# Side-chain choices in a minibinder against a sensory transduction regulator

The target was a sensory transduction regulator from *Allisonella histaminiformans*, or possibly one domain of it. Its binding site combined helical surfaces with neighbouring strand and loop residues.

Target sequence: MAEAIRKNNKGPLFQQYLEEKNMAQAFERQQSNDSTQKMIFMTAIPVGNYRLLGTIITDNTMFVITRFHLGYVNRKDGHYDAFMHYLAEVNARHALFKMLVTEDGRVFIDSCCPFLDESFDPFSVNVTFSLVVDFLQNNYEEVLKHLDRPGDAREGISLSVN

Starting binder, a helical minibinder of 88 residues: STRRMLDELKIKFIFLIILYLKGDRKEYEALKKEYLEGQKETKKAIKEDAKNGYPNAEAYMKTLERMKKRDEKMMKKMEKEMDEAEKQ

Structure prediction before any mutation:
Amino acid sequence: MAEAIRKNNKGPLFQQYLEEKNMAQAFERQQSNDSTQKMIFMTAIPVGNYRLLGTIITDNTMFVITRFHLGYVNRKDGHYDAFMHYLAEVNARHALFKMLVTEDGRVFIDSCCPFLDESFDPFSVNVTFSLVVDFLQNNYEEVLKHLDRPGDAREGISLSVN
Amino acid sequence: STRRMLDELKIKFIFLIILYLKGDRKEYEALKKEYLEGQKETKKAIKEDAKNGYPNAEAYMKTLERMKKRDEKMMKKMEKEMDEAEKQ
């Protein structure tokens, strides 16, 4: 029995939701042509004087990931141990999301929402995204004290300013 | 619930700022209309909760009024800046 390729119905449904809410123009959208069928929604979120990259990542899995690029750390810097302790404290206090660092020193916040096929709820995704935005609006200056450099949405979004 | 209605207003205002930053005036104005309608609906729902004795109605009303004042000031600033940009 051949298994059917799972489709990313969540991406198109989220786009429809955004259009119904007059929010679709807030995002730039990318689609992959590979087997993951990713549809990625990207925007610059307002955090004080910073404009950080916020993304909502849908694909052909049961998951939707909201991801925010917070900035950079140097993993070989003497401050890295203090950053890792801070990261652990943040993660222990917040159930909604996790702060993480990649091998190349990029710092993100991720929140993952699982959905069964018929249970996709775009409002829950939008709430999750907005709650992390709210966290950043209230806490990013403290986070930034532990980073080598702030995030900048222009690094991941088209630089068209029109 | 009225808690969900307050959350929706917060979401809408975040997106108003995002649309303002992108310069998408048409979409900003459409969302603003829904935001203002949502404010009225939320106020009405909180007043109904107060009549029915729901315990958080007073705190939710204070939250709503604080948000309205803050958001109105910000919208005026954003719209003034968009008006000035459109004259150029």
């Amino acid at each position: 029995m051949a298994e059917a390729i799972r489709k990313n119905n969540k991406g198109p449904l989220f786009q429809q939701y955004l259009e119904e809410k007059n929010m679709a123009q807030a995002f730039e959208r990318q689609q992959s042509n590979d087997s993951t069928q990713k549809m990625i929604f990207m925007t610059a979120i307002p955090v004080g004087n910073y404009r950080l990259l916020g993304t909502i990542i849908t694909d052909n899995t049961m998951f939707v990931i909201t991801r925010f690029h917070l900035g950079y750390v140097n993993r070989k810097d003497g401050h890295y141990d203090a950053f890792m302790h801070y990261l652990a404290e943040v993660n222990a206090r917040h159930a909604l999301f996790k702060m993480l660092v990649t091998e190349d020193g990029r710092v993100f916040i991720d929140s993952c929402c699982p959905f069964l096929d018929e249970s996709f709820d775009p409002f829950s995704v939008n709430v999750t995204f907005s709650l992390v935005v709210d966290f950043l609006q209230n806490n990013y200056e403290e986070v930034l004290k532990h980073l080598d450099r702030p995030g900048d949405a222009r690094e991941g979004i088209s630089l068209s300013v029109n | 619930s009225t808690r969900r209605m307050l959350d929706e207003l917060k979401i809408k205002f975040i997106f108003l700022i995002i649309l303002y930053l992108k310069g998408d005036r048409k979409e900003y104005e459409a969302l603003k209309k829904e935001y203002l309608e949502g404010q009225k609906e939320t106020k009405k729902a909180i007043k109904e909760d107060a009549k029915n004795g729901y315990p958080n109605a007073e705190a939710y009303m204070k939250t709503l009024e604080r948000m309205k004042k803050r958001d109105e000031k910000m919208m005026k600033k954003m719209e003034k800046e968009m008006d000035e940009a459109e004259k150029q």

On the target, the site took in the stretch from K21 to F27, strand residues including P46 and R51, and a helical face running from F123 to N138. All structures were predicted, and every judgement about binding was computed from them rather than measured. Each candidate was made from the best design so far, called the baseline, and compared with it.

## 1. I14N

In the binder's first helix, I14 lay against target S130 and V133. Replacing it with asparagine gave a candidate that ranked worse, and isoleucine was kept. The variant could not be placed reliably on the target, so its contacts were unknown. One possibility is that asparagine, which lacks isoleucine's branch at the beta carbon, fitted this spot poorly.

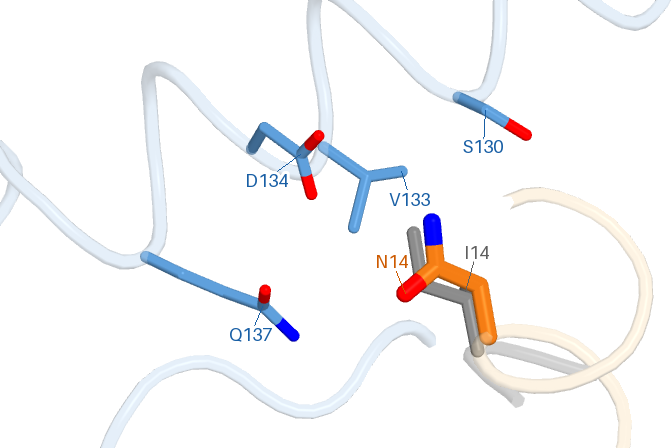
Binder mutation I14N, with the old side chain in gray, the new one in orange, and target S130, V133, D134 and Q137 in blue. These views use one predicted model apiece and draw its polar contacts as dashes; a bond that most other predictions lack is treated as absent in the text.

## 2. L31I

L31, in the binder's second helix, touched target N22 and M23. The isoleucine candidate underperformed in silico and was set aside. Its binding geometry was uncertain. Because the two isomers are equally large and similarly hydrophobic, the loss may have reflected side-chain shape or isoleucine's lower preference for helices.

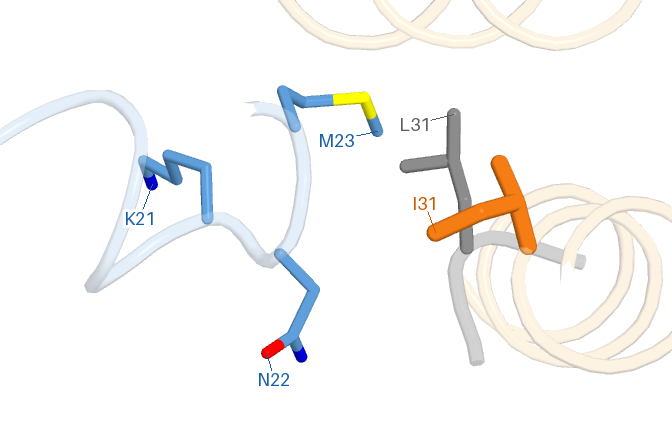
Binder mutation L31I beside target K21, N22 and M23.

## 3. I18F

Phenylalanine replaced I18, a first-helix residue that rested on target A26 and P46. This candidate was expected to be a far weaker binder, so the baseline stood. No dependable arrangement of the complex emerged. A rigid aromatic ring was plausibly too bulky for the space between the target's helix and strand.

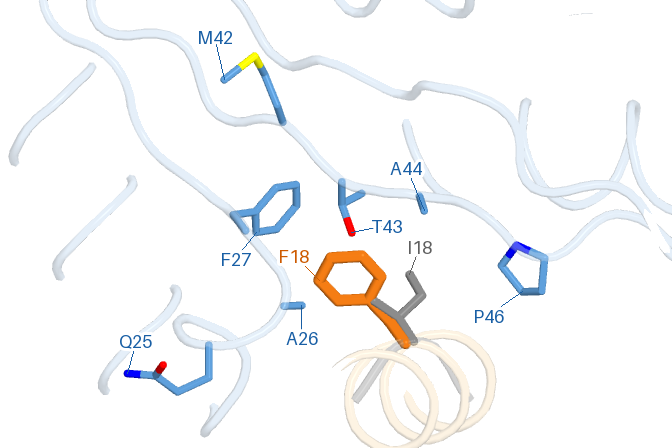
The I18F variant laid onto the earlier design's pose, with target residues including A26, F27, A44 and P46.

## 4. L31R

Binder L31, with its contacts to target N22 and M23, was next changed to arginine. The candidate ranked worse and was dropped. Its placement was too uncertain to interpret, but taken with L31I, the result suggested that leucine suited this position better than either a beta-branched or a long, charged side chain.

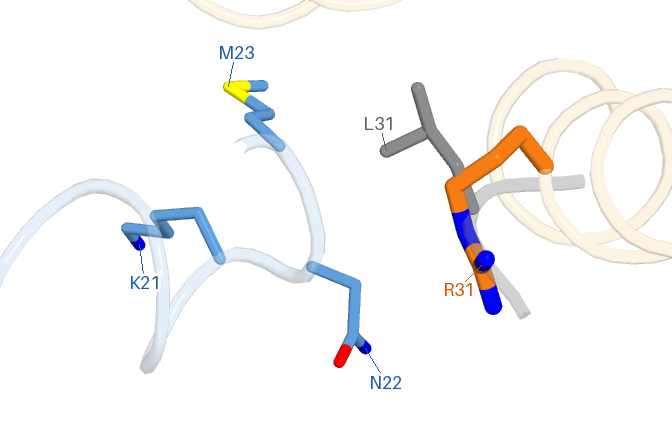
Binder mutation L31R beside target K21, N22 and M23.

## 5. L19F

L19 in the binder's first helix sat against target Q25 and A26. With phenylalanine there, the candidate outperformed the starting design in silico and became the baseline.

The ring kept those contacts and also reached target M23. Methionine's flexible, sulfur-containing side chain often packs well against aromatic rings, which may explain the gain. Elsewhere, binder K22 lost its contact with target Q25 and its salt bridge to target E28, while binder A30 parted from target N22. These losses were apparently affordable.

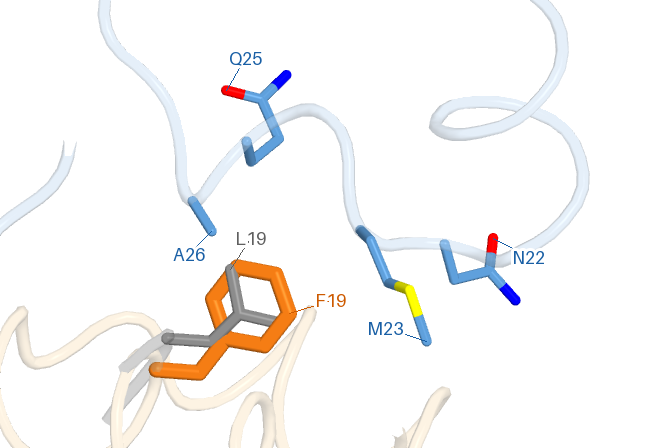
Binder mutation L19F with target N22, M23, Q25 and A26.

## 6. I18M

Methionine was substituted for binder I18, which had bridged target A26 and P46. The candidate ranked worse than the L19F baseline, and isoleucine stayed. M18 still touched P46 but no longer met A26. Since phenylalanine had also fared poorly, a compact, branched side chain seemed to fill this junction better than a longer or bulkier one.

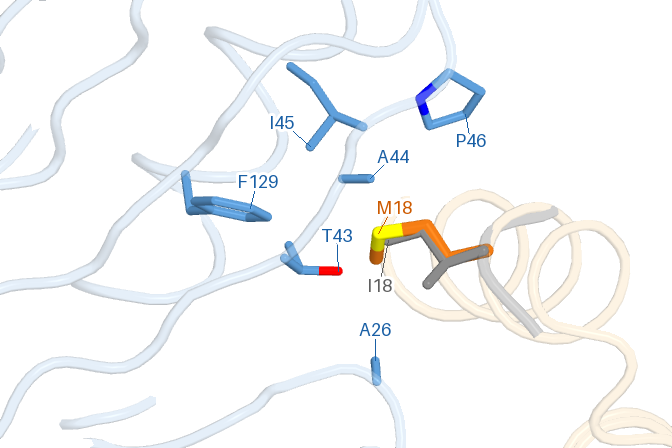
Binder mutation I18M with target A26, T43, A44, I45, P46 and F129.

## 7. I14T

Binder I14, the neighbour of target S130 and V133, was changed to threonine. The candidate was expected to be a far stronger binder, and L19F/I14T became the baseline.

T14 preserved the packing and added a hydrogen bond to S130. Threonine is beta-branched like isoleucine, but smaller and equipped with a hydroxyl group, so it probably paired with the serine while retaining a shape that asparagine could not supply.

The surrounding interface shifted too. Binder E8 formed a salt bridge with target K21, and binder K10 met target L131 and formed a salt bridge with D134, although binder F19 lost touch with target M23. Some of the benefit may therefore have come from a different seating of the helix.

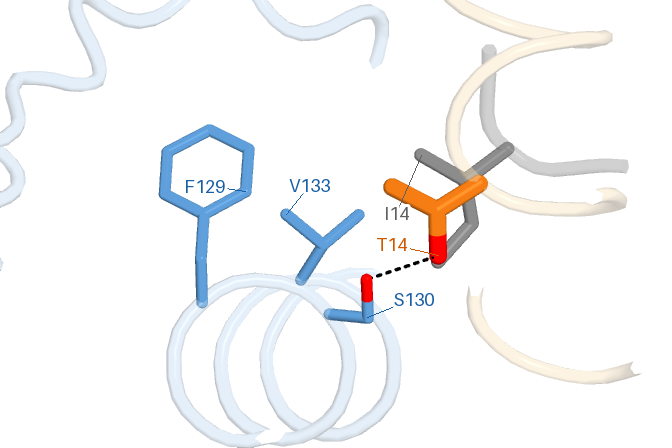
Binder mutation I14T with target F129, S130 and V133.

## 8. K10L

K10, in the binder's first helix, lay against target L131 and paired its charge with target D134. A leucine in its place ranked better, and the mutation was carried forward to give the baseline L19F/I14T/K10L.

L10 packed against target S130, L131 and D134, and binder T14 gained contact with target F129. A salt bridge near solvent often contributes little, because both charges are already well hydrated. Leucine's nonpolar packing, particularly against L131, probably outweighed the lost ion pair.

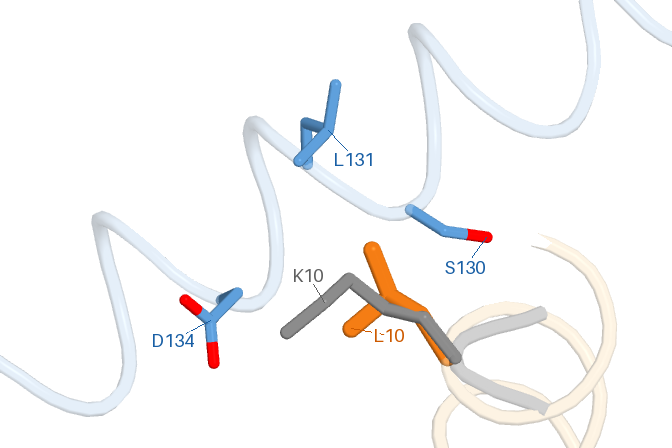
Binder mutation K10L with target S130, L131 and D134.

## 9. R4T

Near the start of the binder's first helix, R4 leaned on target F123. The threonine candidate ranked about the same, leaving the baseline unchanged. T4 also touched F123, which suggested that this contact required neither arginine's length nor its charge.

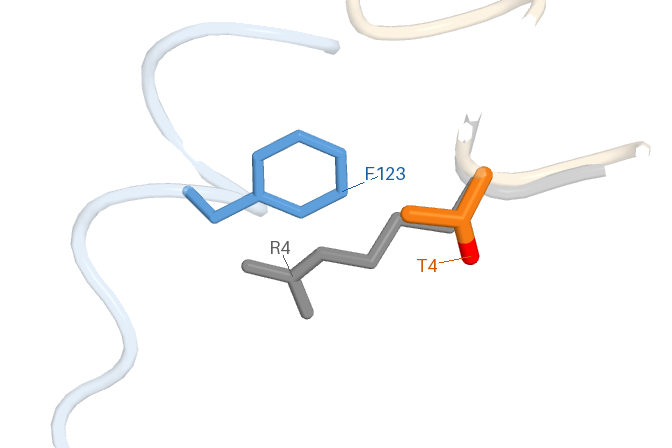
Binder mutation R4T next to target F123.

## 10. E27N

Asparagine replaced E27, a residue of the binder's second helix that contacted target Q25. Predicted binding was essentially unchanged, and the mutation was not adopted. N27 made a hydrogen bond to Q25. Such a bond may merely replace those that both amides would otherwise make with water, for little net gain.

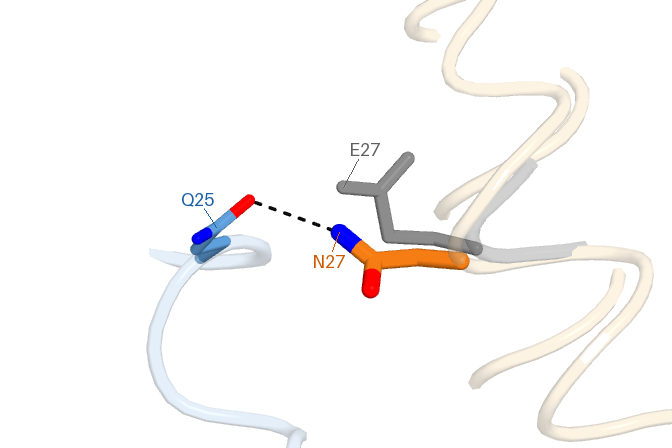
Binder mutation E27N next to target Q25.

## 11. L21H

In the baseline, L21 of the binder's first helix covered target strand residues A44, I45, P46 and R51. Histidine performed comparably in silico, so leucine remained. H21 gave up I45, kept the other contacts and hydrogen-bonded to R51. The polar gain may have roughly offset the loss of nonpolar packing.

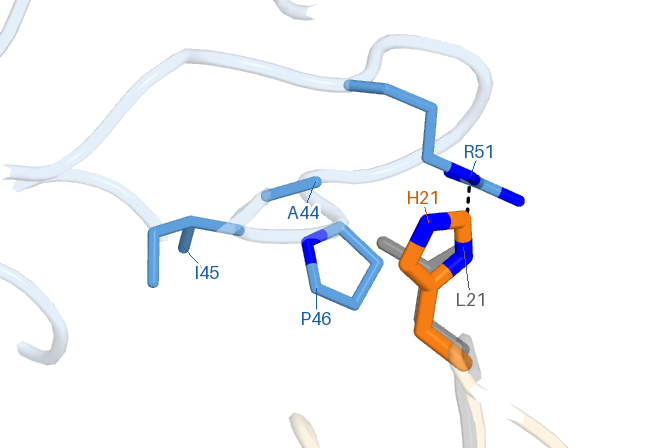
Binder mutation L21H with target A44, I45, P46 and R51.

## 12. D7Y

Binder D7, which met target F123 and V127 from the first helix, was changed to tyrosine. The candidate ranked about level with the baseline and was not retained. Y7 kept those neighbours and extended to target L131. The contacts did not explain why this added packing brought no benefit.

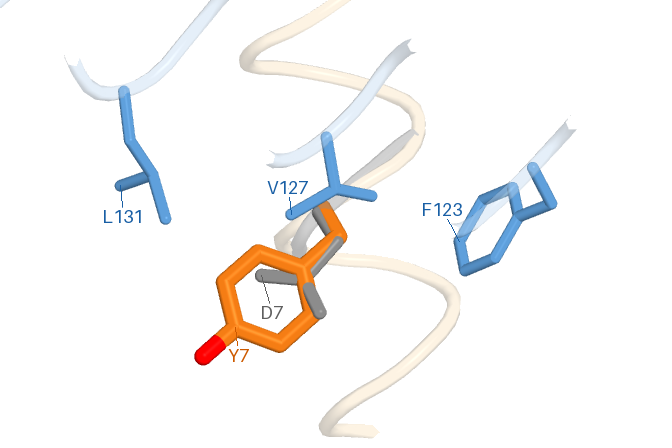
Binder mutation D7Y with target F123, V127 and L131.

## 13. K22R

At the far end of the binder's first helix, K22 touched target A26. An arginine there was expected to bind about equally well, and lysine was kept. R22 stayed against A26 and donated a hydrogen bond to the backbone of target Q25. The cost of immobilizing a long, flexible side chain may have cancelled the value of that bond.

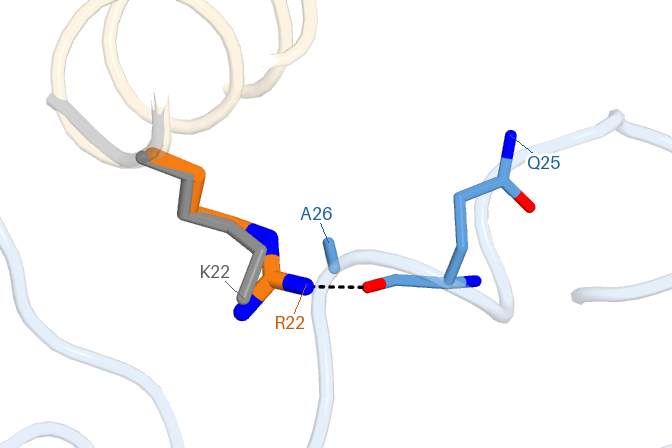
Binder mutation K22R with target Q25 and A26.

## 14. R4P

Proline was introduced at binder R4, where arginine rested on target F123. The ranking hardly moved, and the baseline was retained. P4 only grazed F123, supporting the inference that this contact mattered little. Proline usually disrupts helices, but it was probably tolerated here because the first turn does not need its backbone amides as helical hydrogen-bond donors.

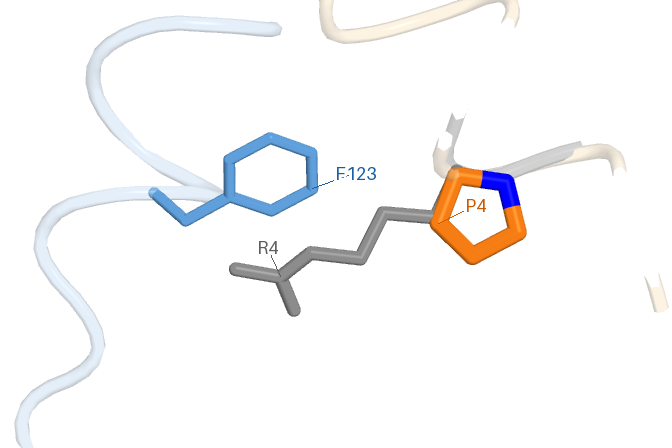
Binder mutation R4P next to target F123.

## 15. E8R

E8 in the binder's first helix formed a salt bridge with target K21 and lay against target F123. Reversing its charge with arginine made no appreciable difference in silico, so glutamate stayed.

R8 kept the F123 contact but lost the salt bridge, while binder R70 gained a hydrogen bond to target N138. Either the ion pair was worth little, or the new bond compensated for it.

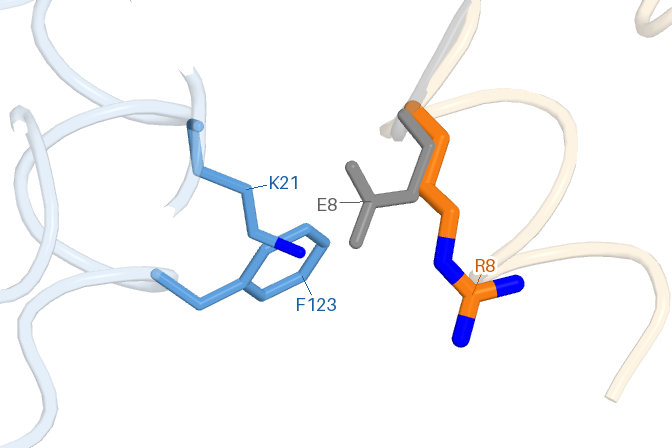
Binder mutation E8R with target K21 and F123.

## 16. M74W

M74, in the binder's third helix, made only glancing contact with target Q137. The tryptophan candidate ranked much like the baseline and was not carried forward. Despite its size, W74 also just brushed Q137, so the position probably lay too far toward the rim for extra bulk to help.

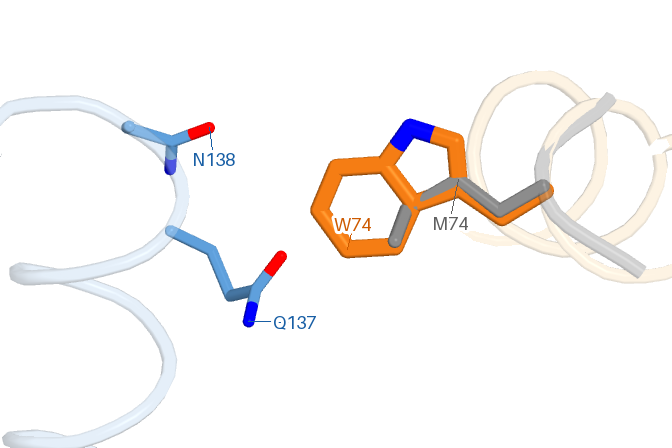
Binder mutation M74W near target Q137 and N138.

## 17. E27A

Binder E27, in contact with target Q25, was trimmed to alanine. Expected binding remained similar, and the baseline held. A27 scarcely reached Q25. With glutamate, asparagine and alanine ranking alike, this side chain appeared to contribute little to the interface.

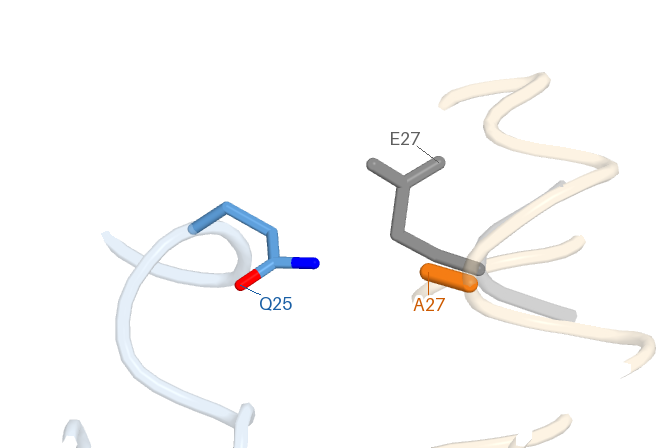
Binder mutation E27A next to target Q25.

## 18. L10N

Asparagine replaced binder L10, which was nestled against target S130, L131 and D134. The candidate underperformed in silico, and leucine was retained.

N10 touched S130 and hydrogen-bonded to its backbone, but no longer reached L131 or D134. Binder D7 also lost contact with target F123, and binder E8 lost its salt bridge to target K21, although binder R70 gained a hydrogen bond to target N138. Leucine had now outranked both lysine and asparagine, suggesting that nonpolar coverage mattered more here than polar bonding.

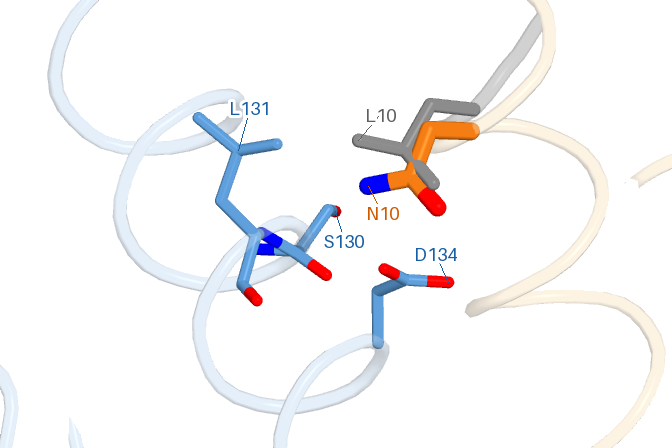
Binder mutation L10N with target S130, L131 and D134.

## The resulting design

The best design overall was K10L/I14T/L19F, from candidate 8. It ranked far better than the starting binder, and its interface was predicted with confidence.

Final sequence: STRRMLDELLIKFTFLIIFYLKGDRKEYEALKKEYLEGQKETKKAIKEDAKNGYPNAEAYMKTLERMKKRDEKMMKKMEKEMDEAEKQ

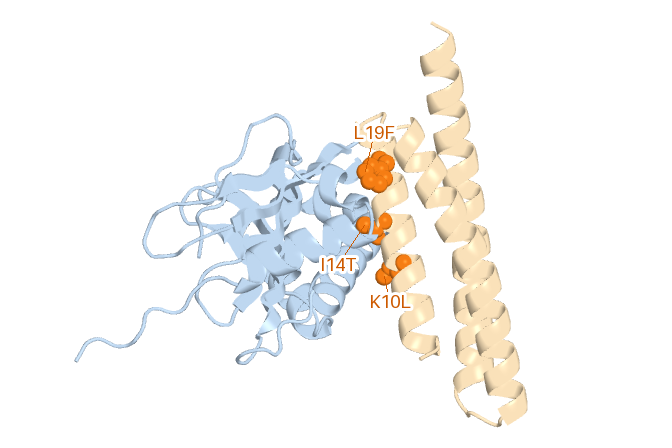
The final complex, with the target in pale blue, the binder in pale orange, and the side chains changed by K10L/I14T/L19F as orange spheres.

## What this target wants from a binder

The predictions favored an interface carried mainly by the binder's first helix. Facing the target helix around S130, they preferred a nonpolar leucine at binder position 10 and a small, beta-branched hydrogen-bonding residue, threonine, at 14. Against the target's Q25 and A26 region, they preferred compact isoleucine at binder position 18 and aromatic phenylalanine at 19. Binder I11, F15 and I17 supplied further packing, and binder R70 formed a salt bridge with target D134, but none of these was varied.

Binder positions 4, 7, 8, 21, 22, 27 and 74 tolerated the substitutions tried, and extra hydrogen bonds or bulk there brought no clear predicted gain. The rankings argued against asparagine at 10 or 14 and against longer or bulkier residues at 18, especially phenylalanine. They also favored leucine over isoleucine or arginine at 31, although that position was tested only in the starting design and was not among the final contacts.